User: The target is coatomer subunit zeta from flowering plants, possibly just one domain. Its site is a largely hydrophobic stretch of strands, with adjoining loops and a few charged residues.

Target sequence: MLLAVLFANSEGNILVERFNGVPAEERLHWRSFLVKLGSENLKGVKNEELLVACHKSVYIVYTKLGDVSIYVVGKDEYDELSCK

Starting nanobody: QVQLVETGGGLVQPGGSLRLSCTASGYTDKDSSDNWVRQAPGKGLEWLSGIYVKYGDEYYVDSVKGRFTISRDNAKNTLYLQMNSLQPDDTAVYFCARHQYLHDGIMIFYWGQGTQVTVSS

The predicted pose of the binder on its target:
Amino acid sequence: MLLAVLFANSEGNILVERFNGVPAEERLHWRSFLVKLGSENLKGVKNEELLVACHKSVYIVYTKLGDVSIYVVGKDEYDELSCK
Amino acid sequence: QVQLVETGGGLVQPGGSLRLSCTASGYTDKDSSDNWVRQAPGKGLEWLSGIYVKYGDEYYVDSVKGRFTISRDNAKNTLYLQMNSLQPDDTAVYFCARHQYLHDGIMIFYWGQGTQVTVSS
Repeated sequence: MLLAVLFANSEGNILVERFNGVPAEERLHWRSFLVKLGSENLKGVKNEELLVACHKSVYIVYTKLGDVSIYVVGKDEYDELSCK
Repeated sequence: QVQLVETGGGLVQPGGSLRLSCTASGYTDKDSSDNWVRQAPGKGLEWLSGIYVKYGDEYYVDSVKGRFTISRDNAKNTLYLQMNSLQPDDTAVYFCARHQYLHDGIMIFYWGQGTQVTVSS
């Protein structure tokens, strides 16, 4: 199940955000967490290279497209399958 | 499996306009983002604009807001970029790119061959 798609620029500003079924009070955490994750791990990554992280039973697939970072947050129907 | 083909590039004078097209062959998942990216001579890739296919939300980098308009014709599976008030520093190869989001943690990336835009007085 796709929970979120976010694009952030190199300064950490959110350019694109789409949440599906995520309460508004949780969205600030996701924005901050994802920007931090990308700033730490996407340095020097080429376009089309994908990184995967697991966080609290969700998977996060993220990459660069030019000078922006792209994050996709999803949840497997059986949460344990994607994070193991 | 999906091919993206850009057309509509060319030579234009400063202040002119062009409309770029990107036609996708193959299946389009609505959980996808279509994007325009450019690369000027000797420079890195610069993201310009994107559209989320399912909802039609449009996004722009600040430097092109008001000058460039992204749109999509879903029936023709074609992405457009209307570029107005073109200046010499808009000279670049323009690419369309697609990120297709699968709900099992897979993202598929498609990249076109590019179309040259030259703005010259």

How should I read the comparisons?

Reply: Every structure and binding outcome here is computed from modelled interfaces, not measured. Each candidate makes swaps in the running best nanobody and is compared with it. Numbering is sequential along each chain, not an antibody scheme.

User: In CDR3, Tyr101 rests against target Leu2, Val5 and Val72, and the Gly105 backbone hydrogen-bonds to target Tyr59. Is Tyr101Phe + Gly105Asp a stronger binder, weaker, or unchanged?

Reply: Weaker, by prediction, with no reliable pose. Either losing the hydroxyl or replacing a flexible glycine with a charged residue could be responsible.

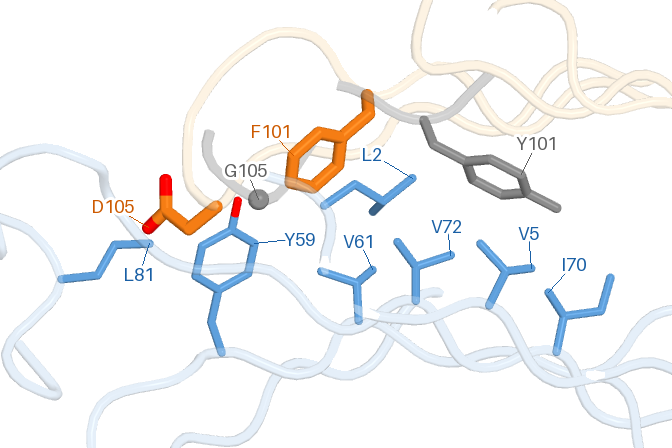
Tyr101Phe + Gly105Asp near target Leu2, Val5 and Tyr59, with old side chains gray, new ones orange and target residues blue. Throughout, dashed lines are the polar contacts of just the one model drawn; the text counts only contacts that most of the models share.

User: Asp57 in CDR2 forms a salt bridge with target Arg18, and the Asp104 backbone hydrogen-bonds to target Tyr59. How does Asp57Asn + Asp104Lys affect the bound state?

Reply: It is predicted to be greatly destabilised. The pose is uncertain, but neutral asparagine cannot keep the salt bridge, which may contribute.

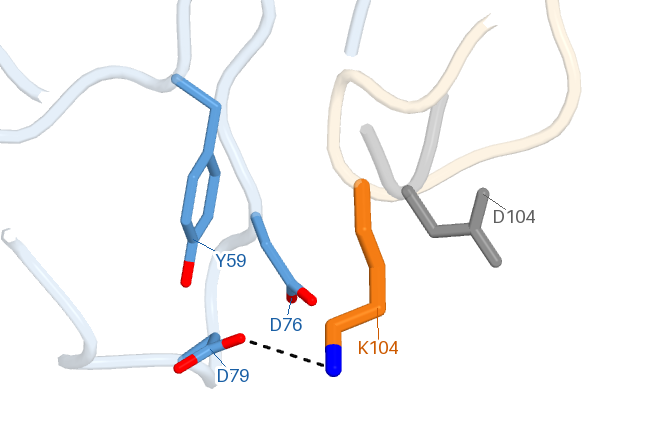
Asp104Lys beside target Tyr59, Asp76 and Asp79.

User: Tyr52 in CDR2 leans on target Arg18, and Tyr101 on the patch around target Val5. Does Tyr52Thr + Tyr101Leu strengthen binding?

Reply: No, predicted binding weakens, and no dependable pose emerges. Removing both rings may leave those surfaces poorly covered.

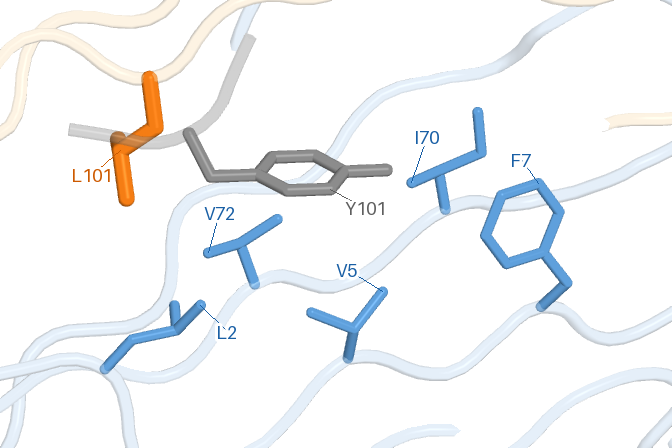
Tyr101Leu near target Leu2, Val5 and Val72.

User: Asn35 in CDR1 touches target Phe7 and Leu65, while Tyr55 in CDR2 meets target Arg18. Is Asn35Met + Tyr55Gln an improvement?

Reply: No, a large predicted regression. Losing a ring beside arginine might matter, but there is no trustworthy pose to explain the result.

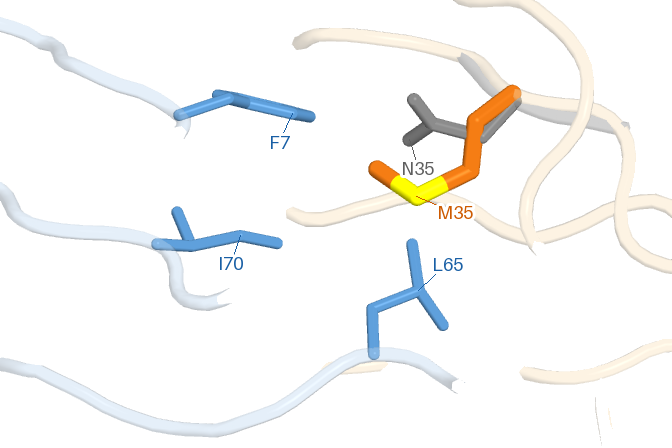
Asn35Met, overlaid on the earlier pose, near target Phe7 and Leu65.

User: Binder Tyr59 lies against target Val16, and Tyr55 against target Arg18. Would you class Tyr55Phe + Tyr59Pro as stronger, weaker or unchanged?

Reply: Weaker in the predictions, with its placement unresolved. Proline lacks a backbone amide hydrogen and may distort the CDR2 strand.

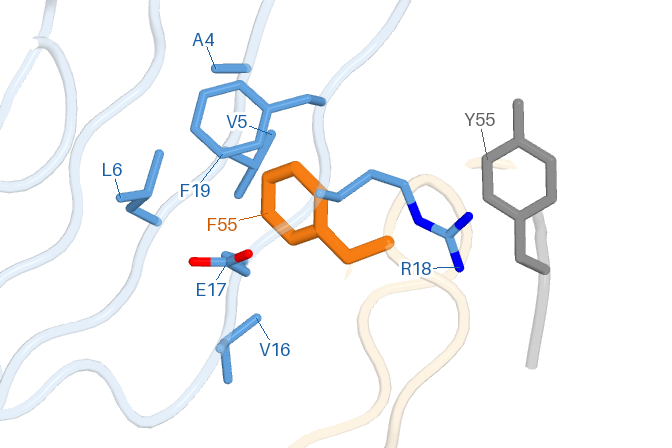
Tyr55Phe, overlaid on the earlier pose, near target Arg18.

User: Asp31 in CDR1 and Tyr101 both touch target Leu2. What does Asp31Leu + Tyr101Trp do to the bound state?

Reply: The modelled complex is destabilised and has no clear pose. Both swaps add hydrophobic surface, but tryptophan may be too bulky here.

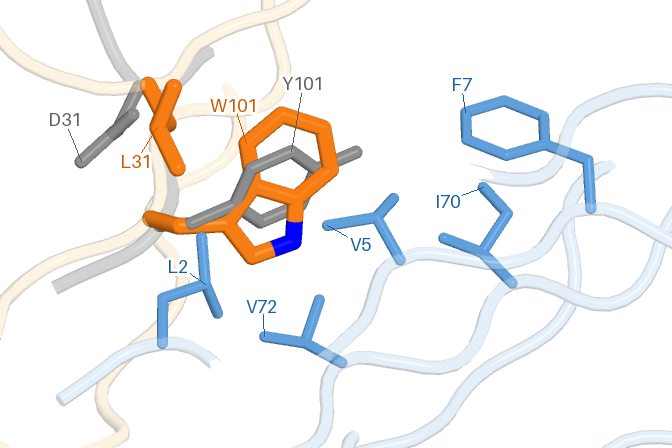
Asp31Leu + Tyr101Trp around target Leu2, Val5 and Val72.

User: Asn35Tyr + Tyr59Leu + Tyr101Trp replaces residues touching target Phe7, Val16 and Val5, respectively. Does binding get stronger?

Reply: No, it is expected to weaken. The contacts cannot be read reliably, though crowding by the larger residues at 35 and 101 is plausible.

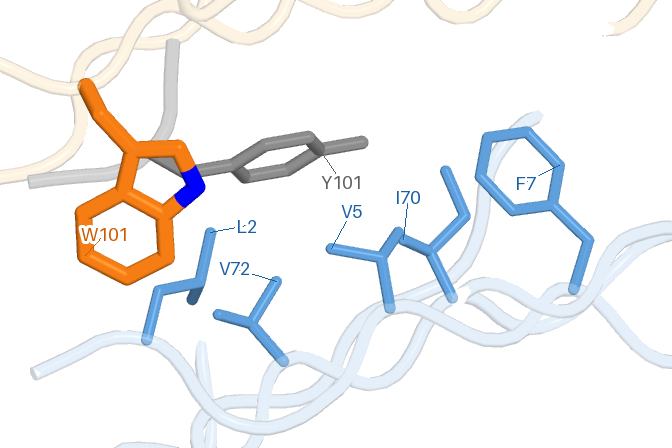
Tyr101Trp, overlaid on the earlier pose, near target Val5 and Val72.

User: With Asn35 against target Phe7 and Leu65, and Tyr52 against target Arg18, does Asn35Gln + Tyr52Phe improve binding?

Reply: Yes, a predicted improvement, and it becomes the running best. Gln35 keeps the same partners, while Phe52 adds target Val5 and Val16, although Asp31 leaves target Leu2. Dropping the hydroxyl probably suits those nonpolar valines, but neither swap is tested alone.

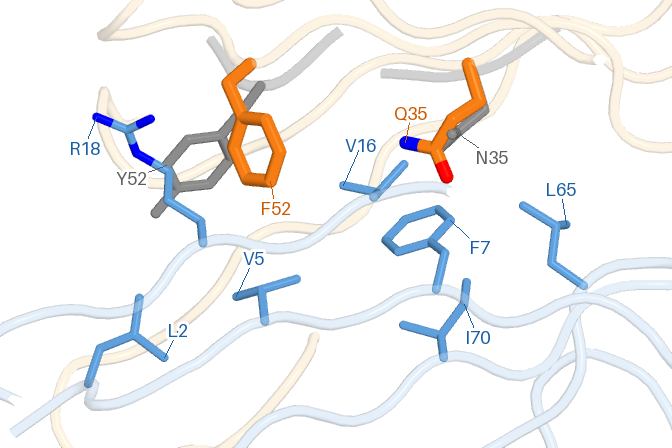
Asn35Gln + Tyr52Phe among target Val5, Phe7, Val16, Arg18 and Leu65.

User: Tyr101 still covers target Leu2, Val5 and Val72; Asp104 now only grazes the area around target Tyr59. Is Tyr101Leu + Asp104Tyr stronger, weaker or the same?

Reply: Weaker, as modelled. The Tyr104 backbone hydrogen-bonds to target Asp76, but Leu101 retains only target Leu2. Leucine seems too short to span the patch.

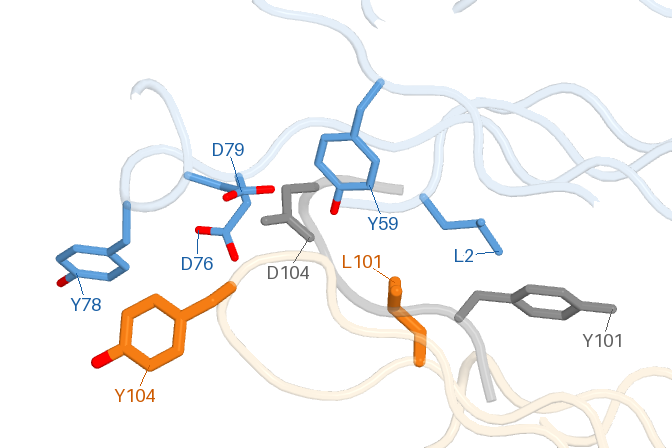
Tyr101Leu + Asp104Tyr near target Leu2 and Asp76, with the old binder overlaid on the new pose.

User: Ser33 in CDR1 brushes target Phe7, and Asp57 pairs with target Arg18. How does the complex respond to Ser33Tyr + Asp57Trp?

Reply: It is sharply destabilised in the predictions, without a credible pose. Tryptophan cannot form the salt bridge, and both large rings may be hard to accommodate.

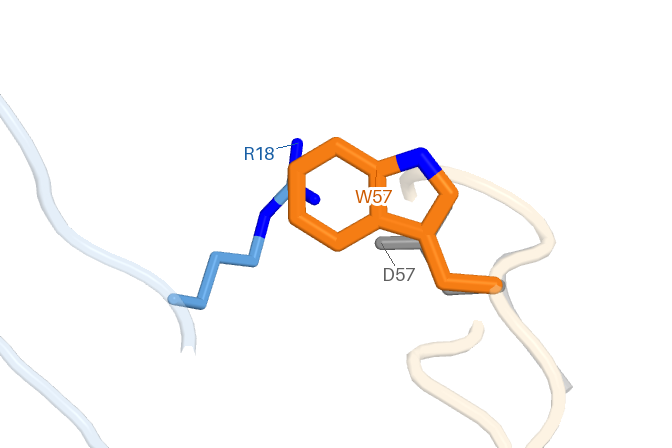
Asp57Trp, overlaid on the earlier pose, beside target Arg18.

User: Gln35 touches target Phe7 and Leu65, Phe52 spans target Val5, Val16 and Arg18, and Asp57 pairs with that arginine. Does Gln35Asn + Phe52Leu + Asp57Glu strengthen binding?

Reply: Yes, predicted binding strengthens, and all three swaps carry forward. Glu57 keeps the salt bridge and also lies along target Arg18, while Tyr55 gains a hydrogen bond to target Asn20. The restored Asn35 keeps both partners, and Leu52 loses target Val5. Glutamate's longer reach may outweigh that loss, though its contribution is not isolated.

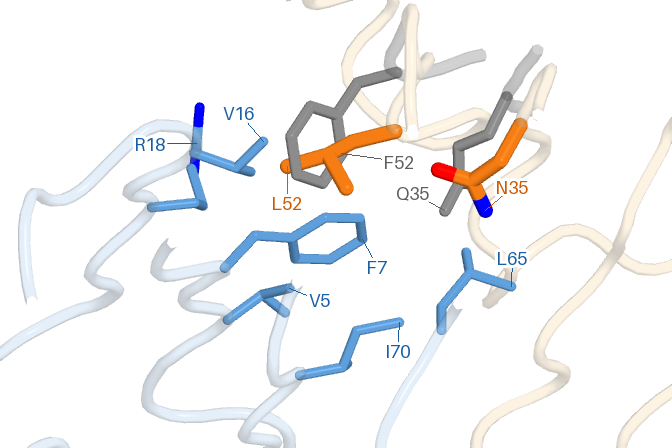
Gln35Asn + Phe52Leu near target Phe7, Val16, Arg18 and Leu65.

User: Glu57 holds target Arg18. In CDR3, Ala97 skims target Leu65, and Met107 nestles among target Leu50, Val61 and Val72. Is Glu57Phe + Ala97Phe + Met107Leu a better candidate?

Reply: No, it is predicted to be far worse, with no settled pose. Removing the acid is again a suspect, as is the added bulk at 97.

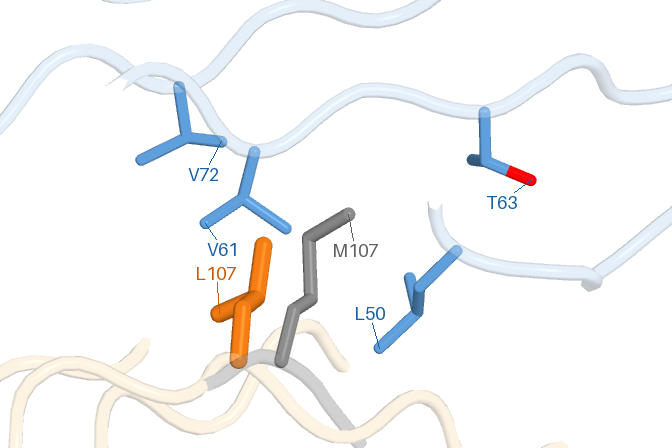
Met107Leu among target Leu50, Val61 and Val72.

User: Ser33 hardly reaches target Phe7, and Leu52 contacts target Val16 and Arg18. Where does Ser33Met + Leu52Phe fall: stronger, weaker or unchanged?

Reply: Stronger, by prediction, making it the running best. Met33 reaches target Phe7 and Val16, Phe52 regains target Val5, and binder His99 meets target Phe7. Binder Asn35 and Val37 lose their packing, and binder Glu46 approaches the like-charged target Asp67. Fuller coverage of the hydrophobic strands probably outweighs these costs.

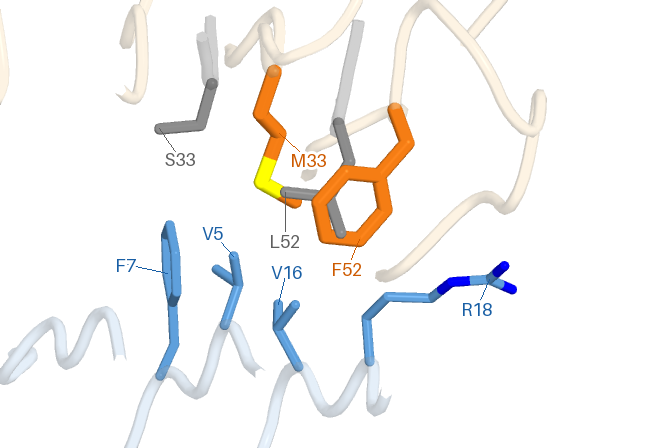
Ser33Met + Leu52Phe beside target Val5, Phe7, Val16 and Arg18.

User: Binder Tyr59 touches target Val16 and hydrogen-bonds to the target Glu17 backbone. Gly105 grazes target Tyr59 and Val61. What is the impact of Tyr59Arg + Gly105Val?

Reply: The computed bound state is strongly destabilised. Arg59 keeps the valine contact without the hydrogen bond. Val105 reaches target Leu81, but Tyr101 slips off target Val5 and Glu57 stops packing against target Arg18. The missing bond and a shifted CDR3 could both contribute.

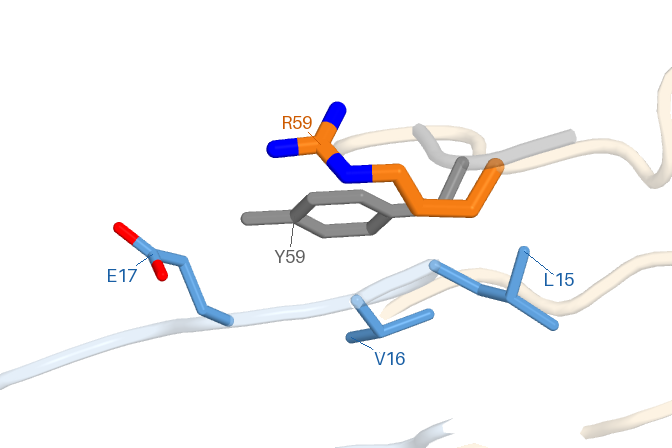
Tyr59Arg beside target Leu15, Val16 and Glu17.

User: In CDR3, the His103 backbone hydrogen-bonds to target Tyr59, and Phe109 rests on target Glu48 and Thr63. Does His103Met + Phe109Lys tighten binding?

Reply: No, predicted binding is much weaker. Met103 loses the backbone bond, while Lys109 hydrogen-bonds to target Thr63 and the backbones of target Asn47 and Lys64. These polar contacts may not repay the lost ring packing and the cost of taking lysine out of water.

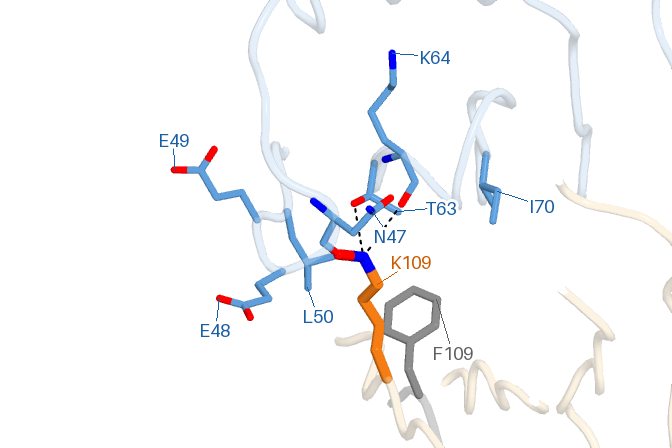
Phe109Lys near target Asn47, Glu48, Thr63 and Lys64.

User: Phe52 covers target Val5, Val16 and Arg18, and Met107 reaches target Leu50, Val61, Tyr62, Thr63, Ile70 and Val72. Does Phe52Met + Met107Val represent an improvement?

Reply: No, a large computed setback. Met52 loses target Val16, and Val107 keeps only target Val61 and Val72. Both remain hydrophobic, suggesting that shape and reach matter too.

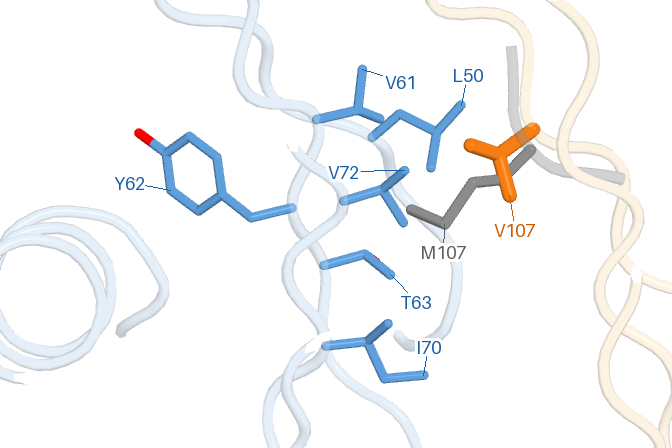
Met107Val among target Leu50, Val61, Ile70 and Val72.

User: Phe52 and Tyr55 both contact target Arg18, Tyr55 also bonds to target Asn20, and Gly105 sits near target Val61. Is Phe52Asn + Tyr55Ser + Gly105Glu stronger, weaker or unchanged?

Reply: Far weaker in the predictions, and it cannot be placed reliably. Small polar residues probably cannot replace the rings around the arginine.

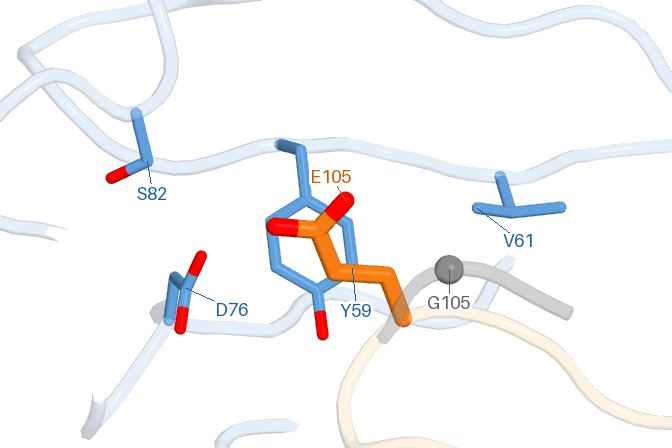
Gly105Glu, overlaid on the earlier pose, near target Tyr59 and Val61.

User: The Asp104 backbone bonds to target Tyr59, Gly105 brushes that residue, and Phe109 contacts target Glu48 and Thr63. How does Asp104Gln + Gly105Lys + Phe109Glu affect the complex?

Reply: It is predicted to be much less stable. Lys105 lies against target Tyr59, but Gln104 loses the hydrogen bond and Glu109 makes only glancing contact. Repulsion from target Glu48 may compound the loss of the ring.

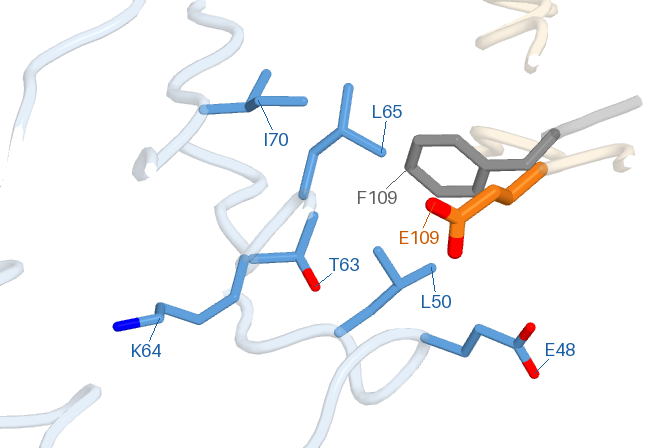
Phe109Glu near target Glu48, Thr63 and Leu65.

User: Which design is best overall?

Reply: The one carrying Ser33Met + Tyr52Phe + Asp57Glu relative to the start. It is predicted to bind far better than the starting nanobody, with a confidently modelled interface.

Final sequence: QVQLVETGGGLVQPGGSLRLSCTASGYTDKDSMDNWVRQAPGKGLEWLSGIFVKYGEEYYVDSVKGRFTISRDNAKNTLYLQMNSLQPDDTAVYFCARHQYLHDGIMIFYWGQGTQVTVSS

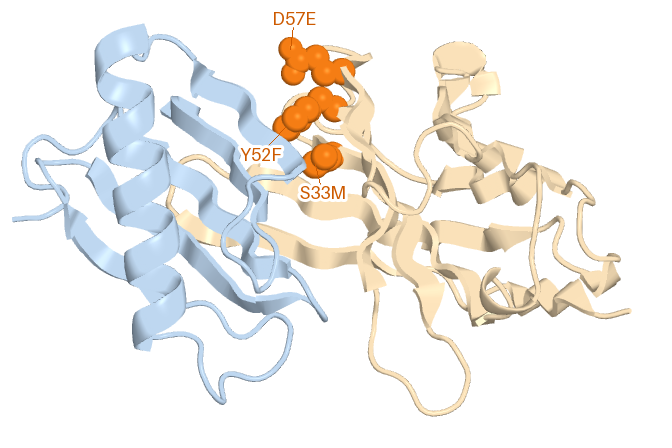
The final complex, with the target pale blue, the binder pale orange and side chains that differ from the start as orange spheres.

User: What does this target want from a binder?

Reply: The predictions favor well-fitted hydrophobic cover for its strands: binder Met33, Phe52 and framework Trp47 across target Val5, Phe7 and Val16, Tyr101 over target Leu2, Val5 and Val72, and a long Met107 reaching target Leu50 and Val61. Around target Arg18, they favor an acid at binder position 57, glutamate in the best design, alongside the rings of Phe52 and Tyr55. Binder Tyr59 adds a hydrogen bond to the target backbone, the CDR3 backbone bonds to target Tyr59, and binder Phe109 and Trp111 cover target Glu48.

They disfavor removing that acid, replacing binder Tyr55, Tyr59 or Tyr101, shortening Met107, putting a charge at 109, or giving Gly105 a side chain. Because every candidate combines swaps, these preferences for individual positions remain inferences.